Nanobody design against a BFD-like [2Fe-2S]-binding domain

The surface our nanobody covers is a largely helical face with neighbouring strands, mixing hydrophobic side chains with polar and positively charged ones. It belongs to a BFD-like [2Fe-2S]-binding domain-containing protein from a Candidatus Rokubacteria bacterium. Every structure and outcome here is computed, not measured in a laboratory.

Target: MSRTIDAEARRIPLVRIPGGPMPSRDAALIEDLLEGAPLCANCIVRGTGMQQRRLNEALPDLIGALRIASELGACGACLKQTVVHRLAPAA

Starting nanobody: QVQLQESGGGLVQPGGSLRLSCAASGRTSGIYSWSWFRQAPGKEREFVAVAVFVLGMKFYADSVQGRFTVSRDDAKNTVYLQMNSLKPEDTAVYYCAIEREDEDGPFYDYWGQGTQVTVSA

Predicted complex (target, then binder):
């Protein structure tokens, strides 16, 4: 299915938006993972290895910055029908 | 261990309302999402609603959209399902479920025992 939960497939953008704040390390890891498919929060945790505290900080920031969107759908890794997160269209 | 207890089910006439509660006890830290499912006799369990309060997000099945609302009290250990404009088709056992992070890992699903809702004239 998706290679986005594979540590070897991770890509961490260092600079994404000129003039804005740099994405956090956690946000960059999440965005890299989501390049492969929409994922539920559980599969984001599994793919990044981060604790929920870090997820709970990074996801609201990514949503508020319009870098990801959330919807009800099938997770691209575990196939569970639940809340999934996906990269927002590029600006 | 986390335990979930649903309550508030009962018999109600079509058009009526009920408010279900789901109280979490025990190890309640690390709850990420709260969900409601229901199962009518002879049918598969179906999704009703999910809330992820840290993200401010709630989603509902099409069949209940506009009639059911998920909410939480300030203590964060109890969520509610307000069920308005009930129909006979809403008759089912309603289950609360959570996704919860243990110490170091992915989320696990935990389920309550269910509460019966019966909508009949």

Numbering runs sequentially along each chain, without an antibody scheme. Edits are always to the binder, and the starting nanobody is our first lead.

1. Q: CDR3 residues E99 and D109 both form salt bridges with the target's K80. Should we expect E to Y at position 99 with D to S at 109 to be a downgrade? A: Yes, a large predicted downgrade. The mutant has no reliable docking arrangement, probably because neither neutral replacement can balance the lysine's charge.

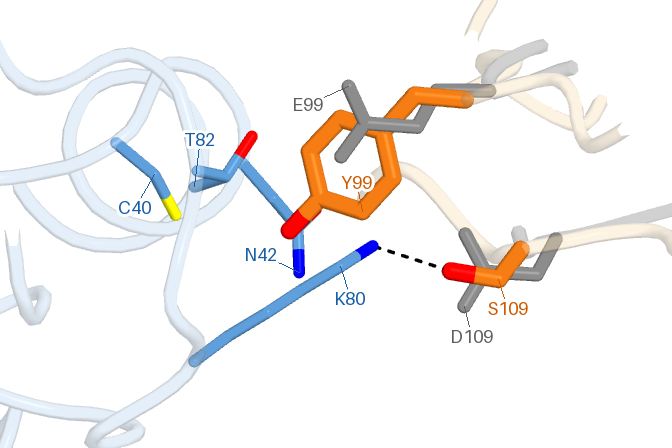
E to Y at 99 and D to S at 109 near target K80, with old side chains gray, new ones orange and target residues blue. Each close-up shows one of several predicted models, with close polar atoms joined by dashes; the description keeps to bonds found in a majority of the models.

2. Q: L55 in CDR2 rests against target L59, P60 and I63, while G105 in CDR3 grazes target V45. Do L to S at position 55 and G to I at 105 give a stronger predicted binder? A: No, a far weaker one. Its placement is uncertain. Serine may leave the hydrophobic patch uncovered, or isoleucine may stiffen a loop that needs glycine.

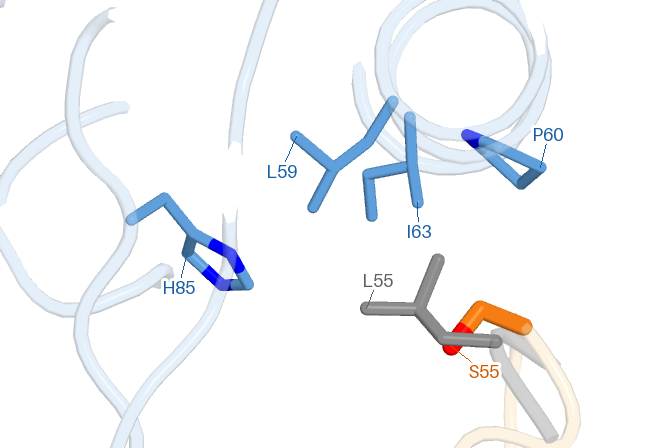
L to S at 55, with target L59, P60 and I63.

3. Q: W34 in CDR1 has no lasting target contact, and E101 in CDR3 lies against target Q52 and hydrogen-bonds to it. With W to M at position 34 and E to S at 101, can the mutant out-bind the current lead? A: Yes, it is predicted to, and both edits carry forward. M34 makes no steady contact, S101 only brushes Q52, and binder V50 leaves target V83. But binder D104 now meets target R53 and hydrogen-bonds to the backbone of Q52 and R53. Perhaps the smaller, uncharged serine lets this acidic loop settle closer, though M34 may contribute.

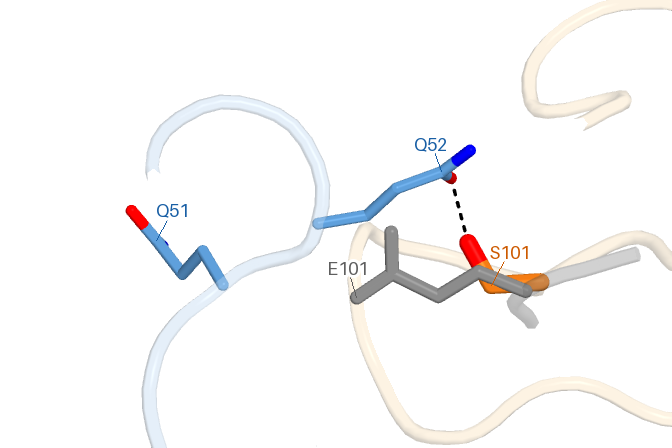
E to S at 101, with target Q51 and Q52.

4. Q: In CDR2, F53 has no steady partner and M57 lies on target I63 and S70; S101 brushes target Q52. Would F to L at position 53, M to K at 57 and S to T at 101 bind better or worse? A: Far worse, by prediction. L53 still has no partner and T101 rests on Q52, but K57 keeps only a glancing contact with I63. Binder G30 and D104 lose hydrogen bonds to target Q52 and R53 respectively. A charge beside hydrophobic I63 is one plausible cost.

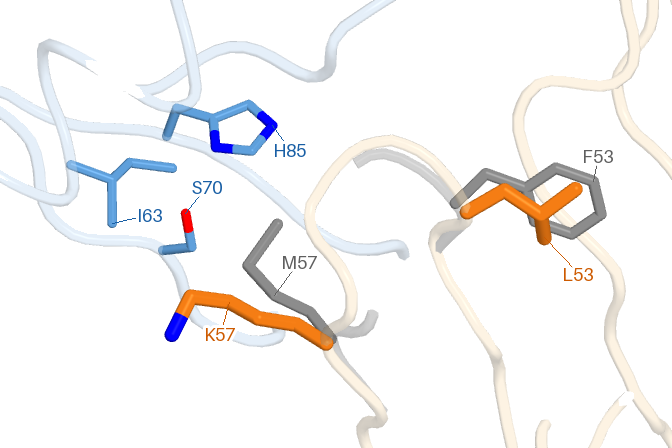
M to K at 57 and F to L at 53, with target I63, S70 and H85.

5. Q: I31 in CDR1 and S101 both skim target Q52. Is I to Y at position 31 with S to F at 101 a downgrade? A: Yes, a severe one in the prediction. No dependable complex emerges; two added rings may crowd the space around Q52.

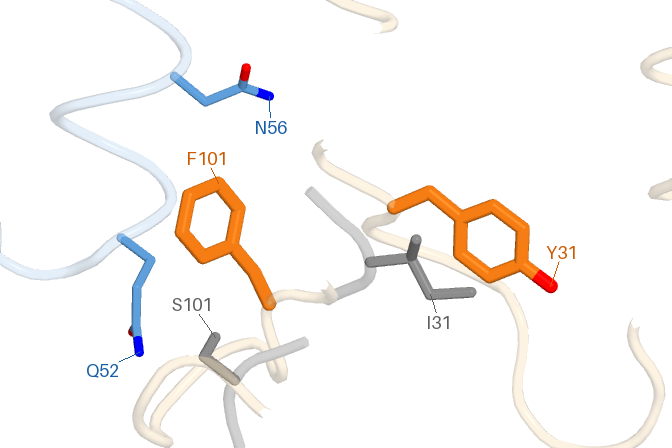
S to F at 101 and I to Y at 31, with target Q52 and N56.

6. Q: V54 in CDR2 touches target N56 and P60. D104 holds target Q51 to R53 through packing, hydrogen bonds and a salt bridge to R53. Do V to Y at position 54 and D to I at 104 strengthen binding? A: No, predicted binding is equivalent, and the lead stays. The binder shifts: Y54 meets target A41, N56 and L59 and hydrogen-bonds to H85, while I104 moves to target N42 and R46. These gains seem to offset the lost D104 and M57 contacts.

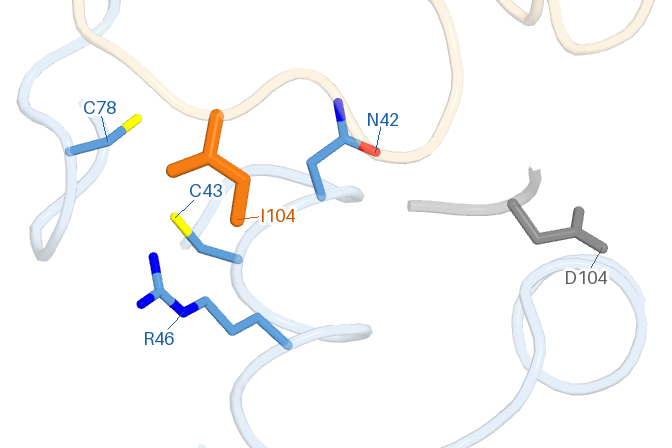
D to I at 104 near target N42 and R46, with the old binder laid onto the new pose.

7. Q: In CDR1, G30's backbone hydrogen-bonds to target Q52 and Y32 rests on target A41; M57 covers target I63 and S70. Can G to I at position 30, Y to D at 32 and M to K at 57 out-bind the lead? A: No, the prediction falls far short. The binding geometry is unresolved. Two charges replace packing side chains, and isoleucine may distort the backbone; any of these could be responsible.

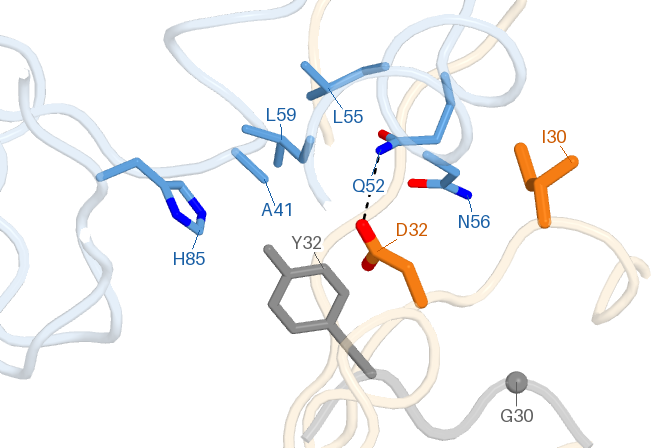
Y to D at 32 and G to I at 30, with target A41, Q52 and L55.

8. Q: Y32 sits on target A41, and F59 in CDR2 spans target S70, E71, L72 and V83. Would Y to N at position 32 with F to V at 59 bind better or worse? A: Much worse, as modelled. The mutant cannot be placed with confidence, likely because smaller residues cover less surface than the two rings did.

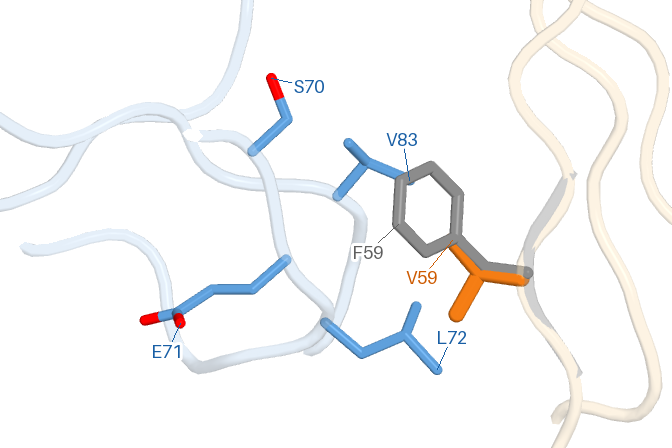
F to V at 59 near target S70, E71, L72 and V83, with the mutant laid onto the earlier pose.

9. Q: In CDR3, P106 leans on target R46 and D109 pairs with target K80. Should P to Y at position 106 with D to H at 109 count as a downgrade? A: Yes, a steep predicted one. Y106 reaches target V45 as well as R46, but H109 hardly meets K80. Binder E99 also loses its bridge to K80, and D104 loosens from target Q51 and Q52. Extra packing apparently cannot repay these losses.

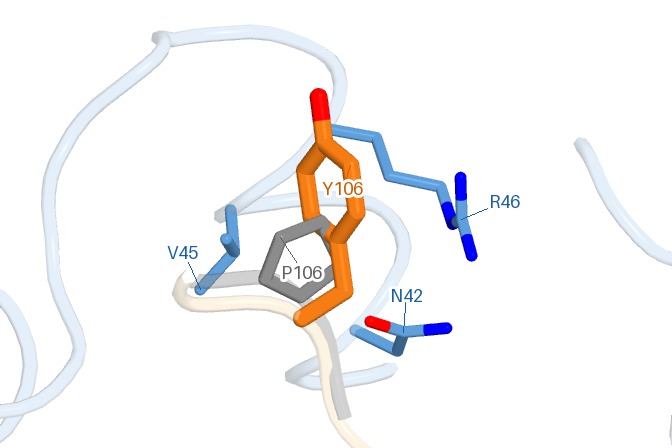
P to Y at 106, with target N42, V45 and R46.

10. Q: Y32 touches target A41, D104 holds target Q51 to R53, and F107 in CDR3 contacts target A41, N42, V45 and Q52. Do Y to R at position 32, D to H at 104 and F to Y at 107 make a stronger binder? A: No, an equivalent one by prediction, so the lead stays. In a shifted pose, R32 keeps A41 and hydrogen-bonds to N42 and Q52, H104 hydrogen-bonds to target R46, and Y107 merely grazes target K80, which D109 releases. One polar network seems to substitute for another.

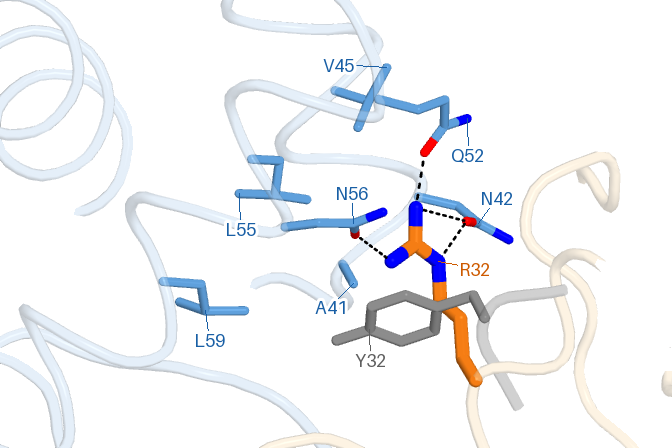
Y to R at 32, with target A41, N42 and Q52.

11. Q: I31 and S101 lightly touch target Q52, and M57 covers target I63 and S70. Can I to F at position 31, M to A at 57 and S to M at 101 out-bind the lead? A: No, it is expected to fall well behind. No trustworthy pose appears. Crowding near Q52 is again possible, and alanine is probably too short to replace methionine's packing.

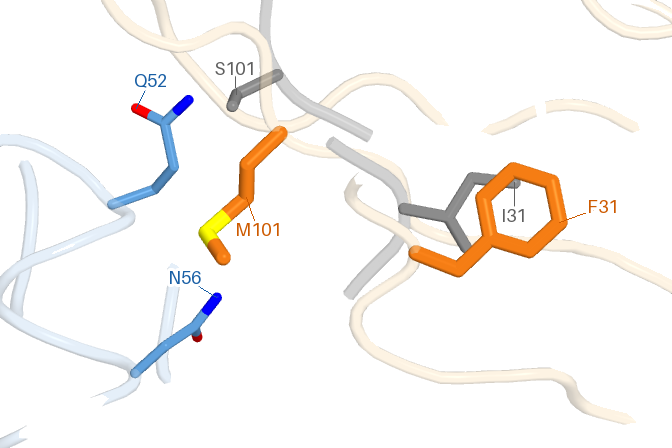
S to M at 101 and I to F at 31, with target Q52 and N56.

12. Q: G105 skims target V45 and Q52, and P106 leans on target R46. Would G to D at position 105 with P to L at 106 bind better or worse? A: Far worse, the computation says. D105 meets target Q51 and hydrogen-bonds to Q52's backbone, and L106 touches target N42, V45 and R46. Yet D104 loses its Q51 contact and hydrogen bonds to Q52 and R53. The glycine and proline may shape the turn that positions D104.

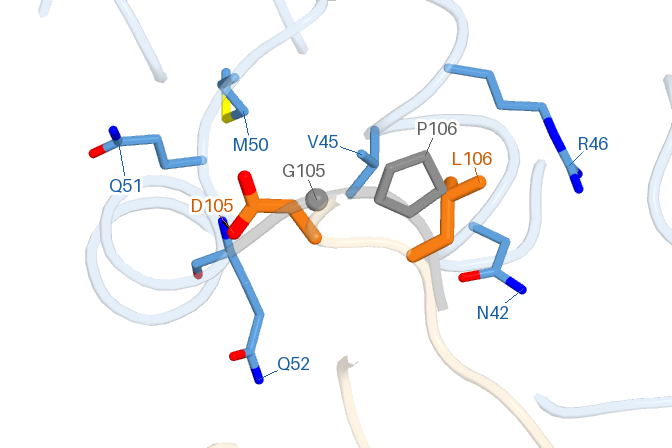
P to L at 106 and G to D at 105, with target V45, R46, Q51 and Q52.

13. Q: Y32 rests on target A41, while CDR3 residues E103 and Y108 have no steady target partner. Are Y to F at position 32, E to D at 103 and Y to R at 108 together a downgrade? A: No, a predicted upgrade, and all three join the current lead. F32 adds target L59, D104 gains a hydrogen bond to target Q52's backbone, and P106 reaches target V45. Shedding the hydroxyl may suit a hydrophobic site, though D103 and R108, still without steady contacts, could help indirectly.

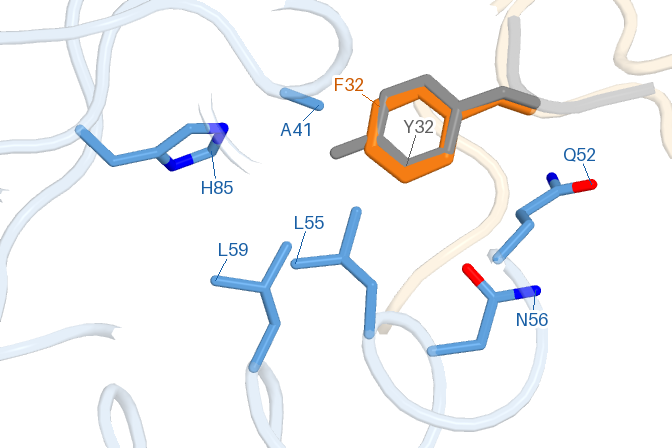
Y to F at 32, with target A41, L55 and L59.

14. Q: G30 bonds through its backbone to target Q52, and F59 spans target S70 to L72 and V83. Do G to S at position 30 and F to Y at 59 give a stronger binder? A: No, predicted binding is much weaker. The mutant has no convincing placement. Position 30 may need glycine's flexibility, or the new hydroxyl at 59 may fit poorly.

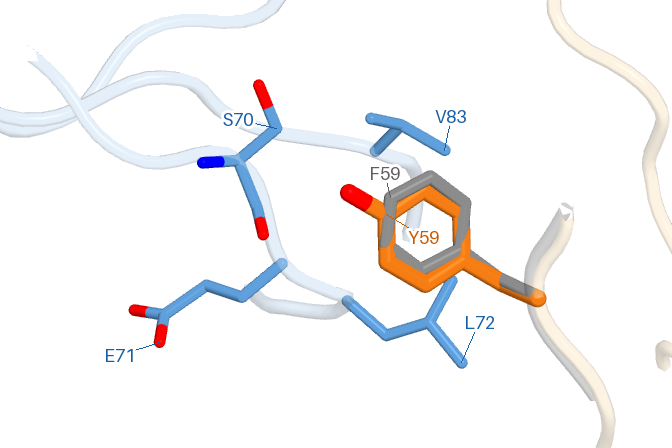
F to Y at 59 near target S70, E71, L72 and V83, with the mutant laid onto the earlier pose.

15. Q: F32 touches target A41 and L59, L55 touches target P60 and I63, and M57 touches target I63 and S70. Can F to I at position 32, L to W at 55 and M to Q at 57 out-bind the lead? A: No, it is predicted to trail badly. Docking is uncertain, perhaps because changes in shape, bulk and polarity disturb one continuous hydrophobic patch.

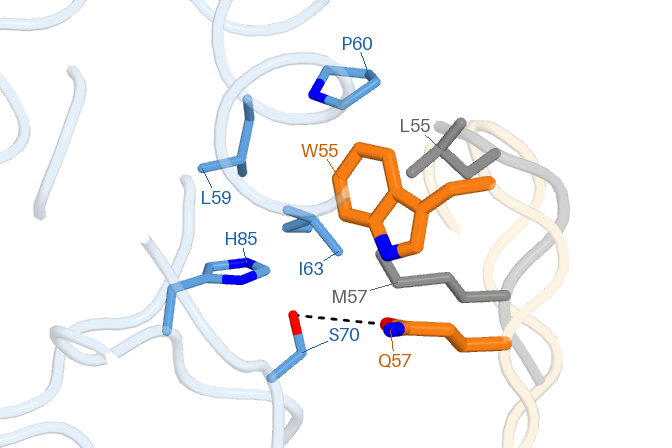
L to W at 55 and M to Q at 57, with target P60, I63 and S70.

16. Q: G30 hydrogen-bonds to target Q52, and D104 holds target Q51 to R53. Would G to E at position 30 with D to N at 104 bind better or worse? A: Far worse, computationally, with no secure pose. Asparagine cannot form the R53 salt bridge, but earlier mutants tied without that aspartate, so losing glycine may matter as much or more.

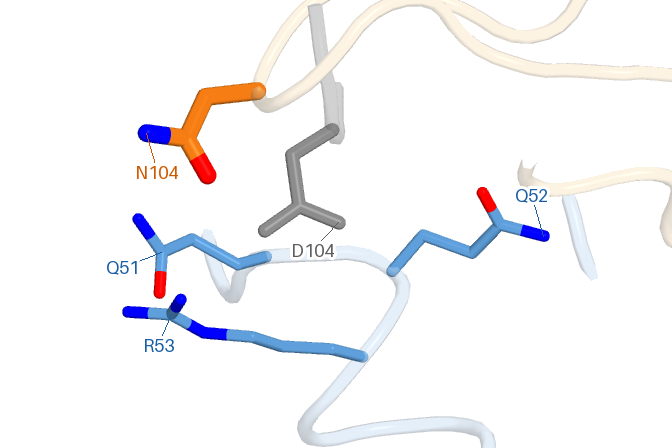
D to N at 104 near target Q51, Q52 and R53, with the mutant laid onto the earlier pose.

17. Q: V54 touches target N56 and P60, F59 spans target S70 to L72 and V83, and P106 touches target V45 and R46. Are V to I at position 54, F to Y at 59 and P to S at 106 a downgrade? A: Yes, a large one as modelled. The complex is poorly defined. Tyrosine at 59 is again suspect, and serine may loosen the CDR3 turn.

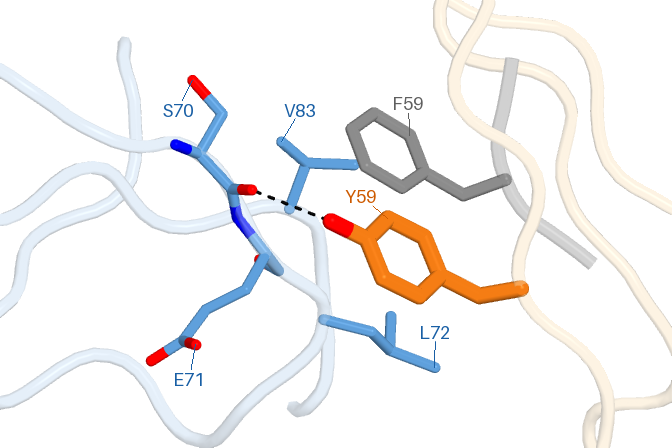
F to Y at 59, with target S70, E71, L72 and V83.

18. Q: F32 lies on target A41 and L59, and D104 holds target Q51 to R53. Do F to E at position 32 and D to E at 104 strengthen binding? A: No, they are predicted to weaken it greatly. No pose is reliable. A short acidic side chain probably suits the hydrophobic site at 32 poorly, and the extra length at 104 may misalign its hydrogen bonds.

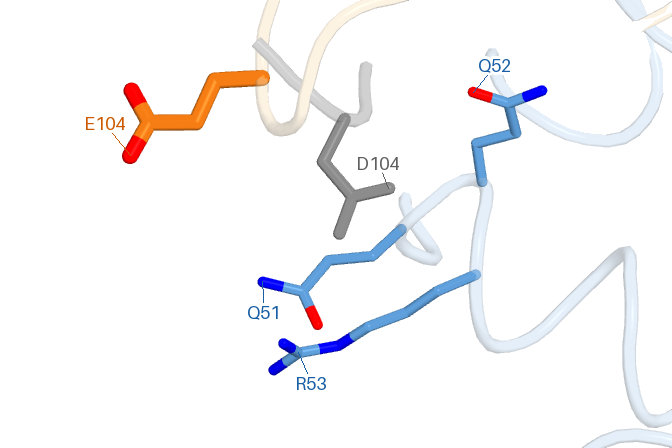
D to E at 104 near target Q51, Q52 and R53, with the mutant laid onto the earlier pose.

19. Q: F32 rests on target A41 and L59, and V54 on target N56 and P60. Can F to W at position 32 with V to I at 54 out-bind the lead? A: Yes, by prediction it can, and both edits are kept. The old contacts remain, while W32 adds target L55 and I54 adds target L59. Larger hydrophobic side chains plausibly fill this helical face better, though their shares cannot be separated.

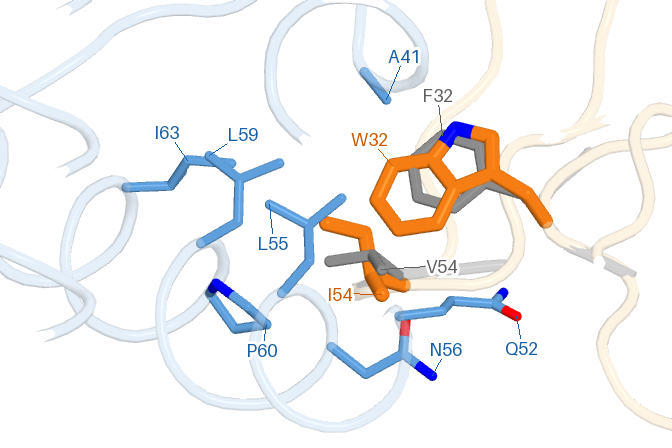
F to W at 32 and V to I at 54, with target A41, L55, N56, L59 and P60.

This mutant is the best overall, with a confidently modelled interface and far better predicted binding than the start. It carries W32, M34, I54, S101, D103 and R108.

Final nanobody: QVQLQESGGGLVQPGGSLRLSCAASGRTSGIWSMSWFRQAPGKEREFVAVAVFILGMKFYADSVQGRFTVSRDDAKNTVYLQMNSLKPEDTAVYYCAIERSDDDGPFRDYWGQGTQVTVSA

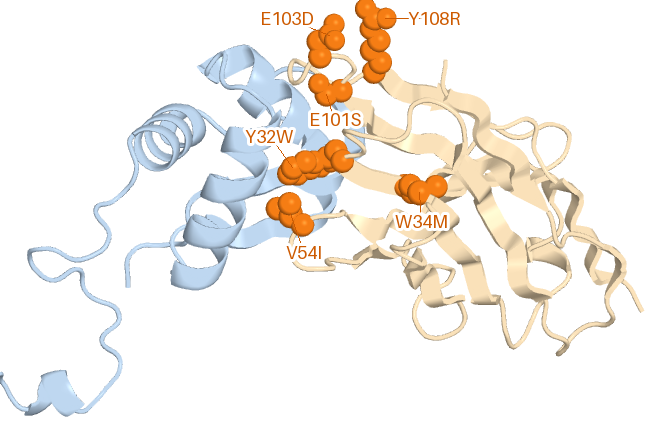
The final complex, target pale blue and binder pale orange, with side chains that differ from the start as orange spheres.

What does this target want? Every mutant combines edits, so preferences at single positions are inferences. The predictions favor hydrophobic cover for the target's A41, L55, L59, P60 and I63, supplied by a large aromatic at binder position 32 and by I54, L55 and M57. Binder F59 and framework F47 extend that cover to the strands around target L72.

On the polar side, they favor acids at binder positions 99 and 109 for target K80, and aspartate at 104 for target R53 and the adjoining backbone. A small residue at 101 and the binder's G105 and P106 appear to support that loop, while F107 lies over target A41, N42 and V45. Alternatives at 104 at best tie, in shifted poses.

The predictions argue against replacing the binder's G30 or F59, adding bulk at 31 and 101, putting acids or small polar residues at 32, making 55 or 57 polar, and giving up the salt bridges to target K80.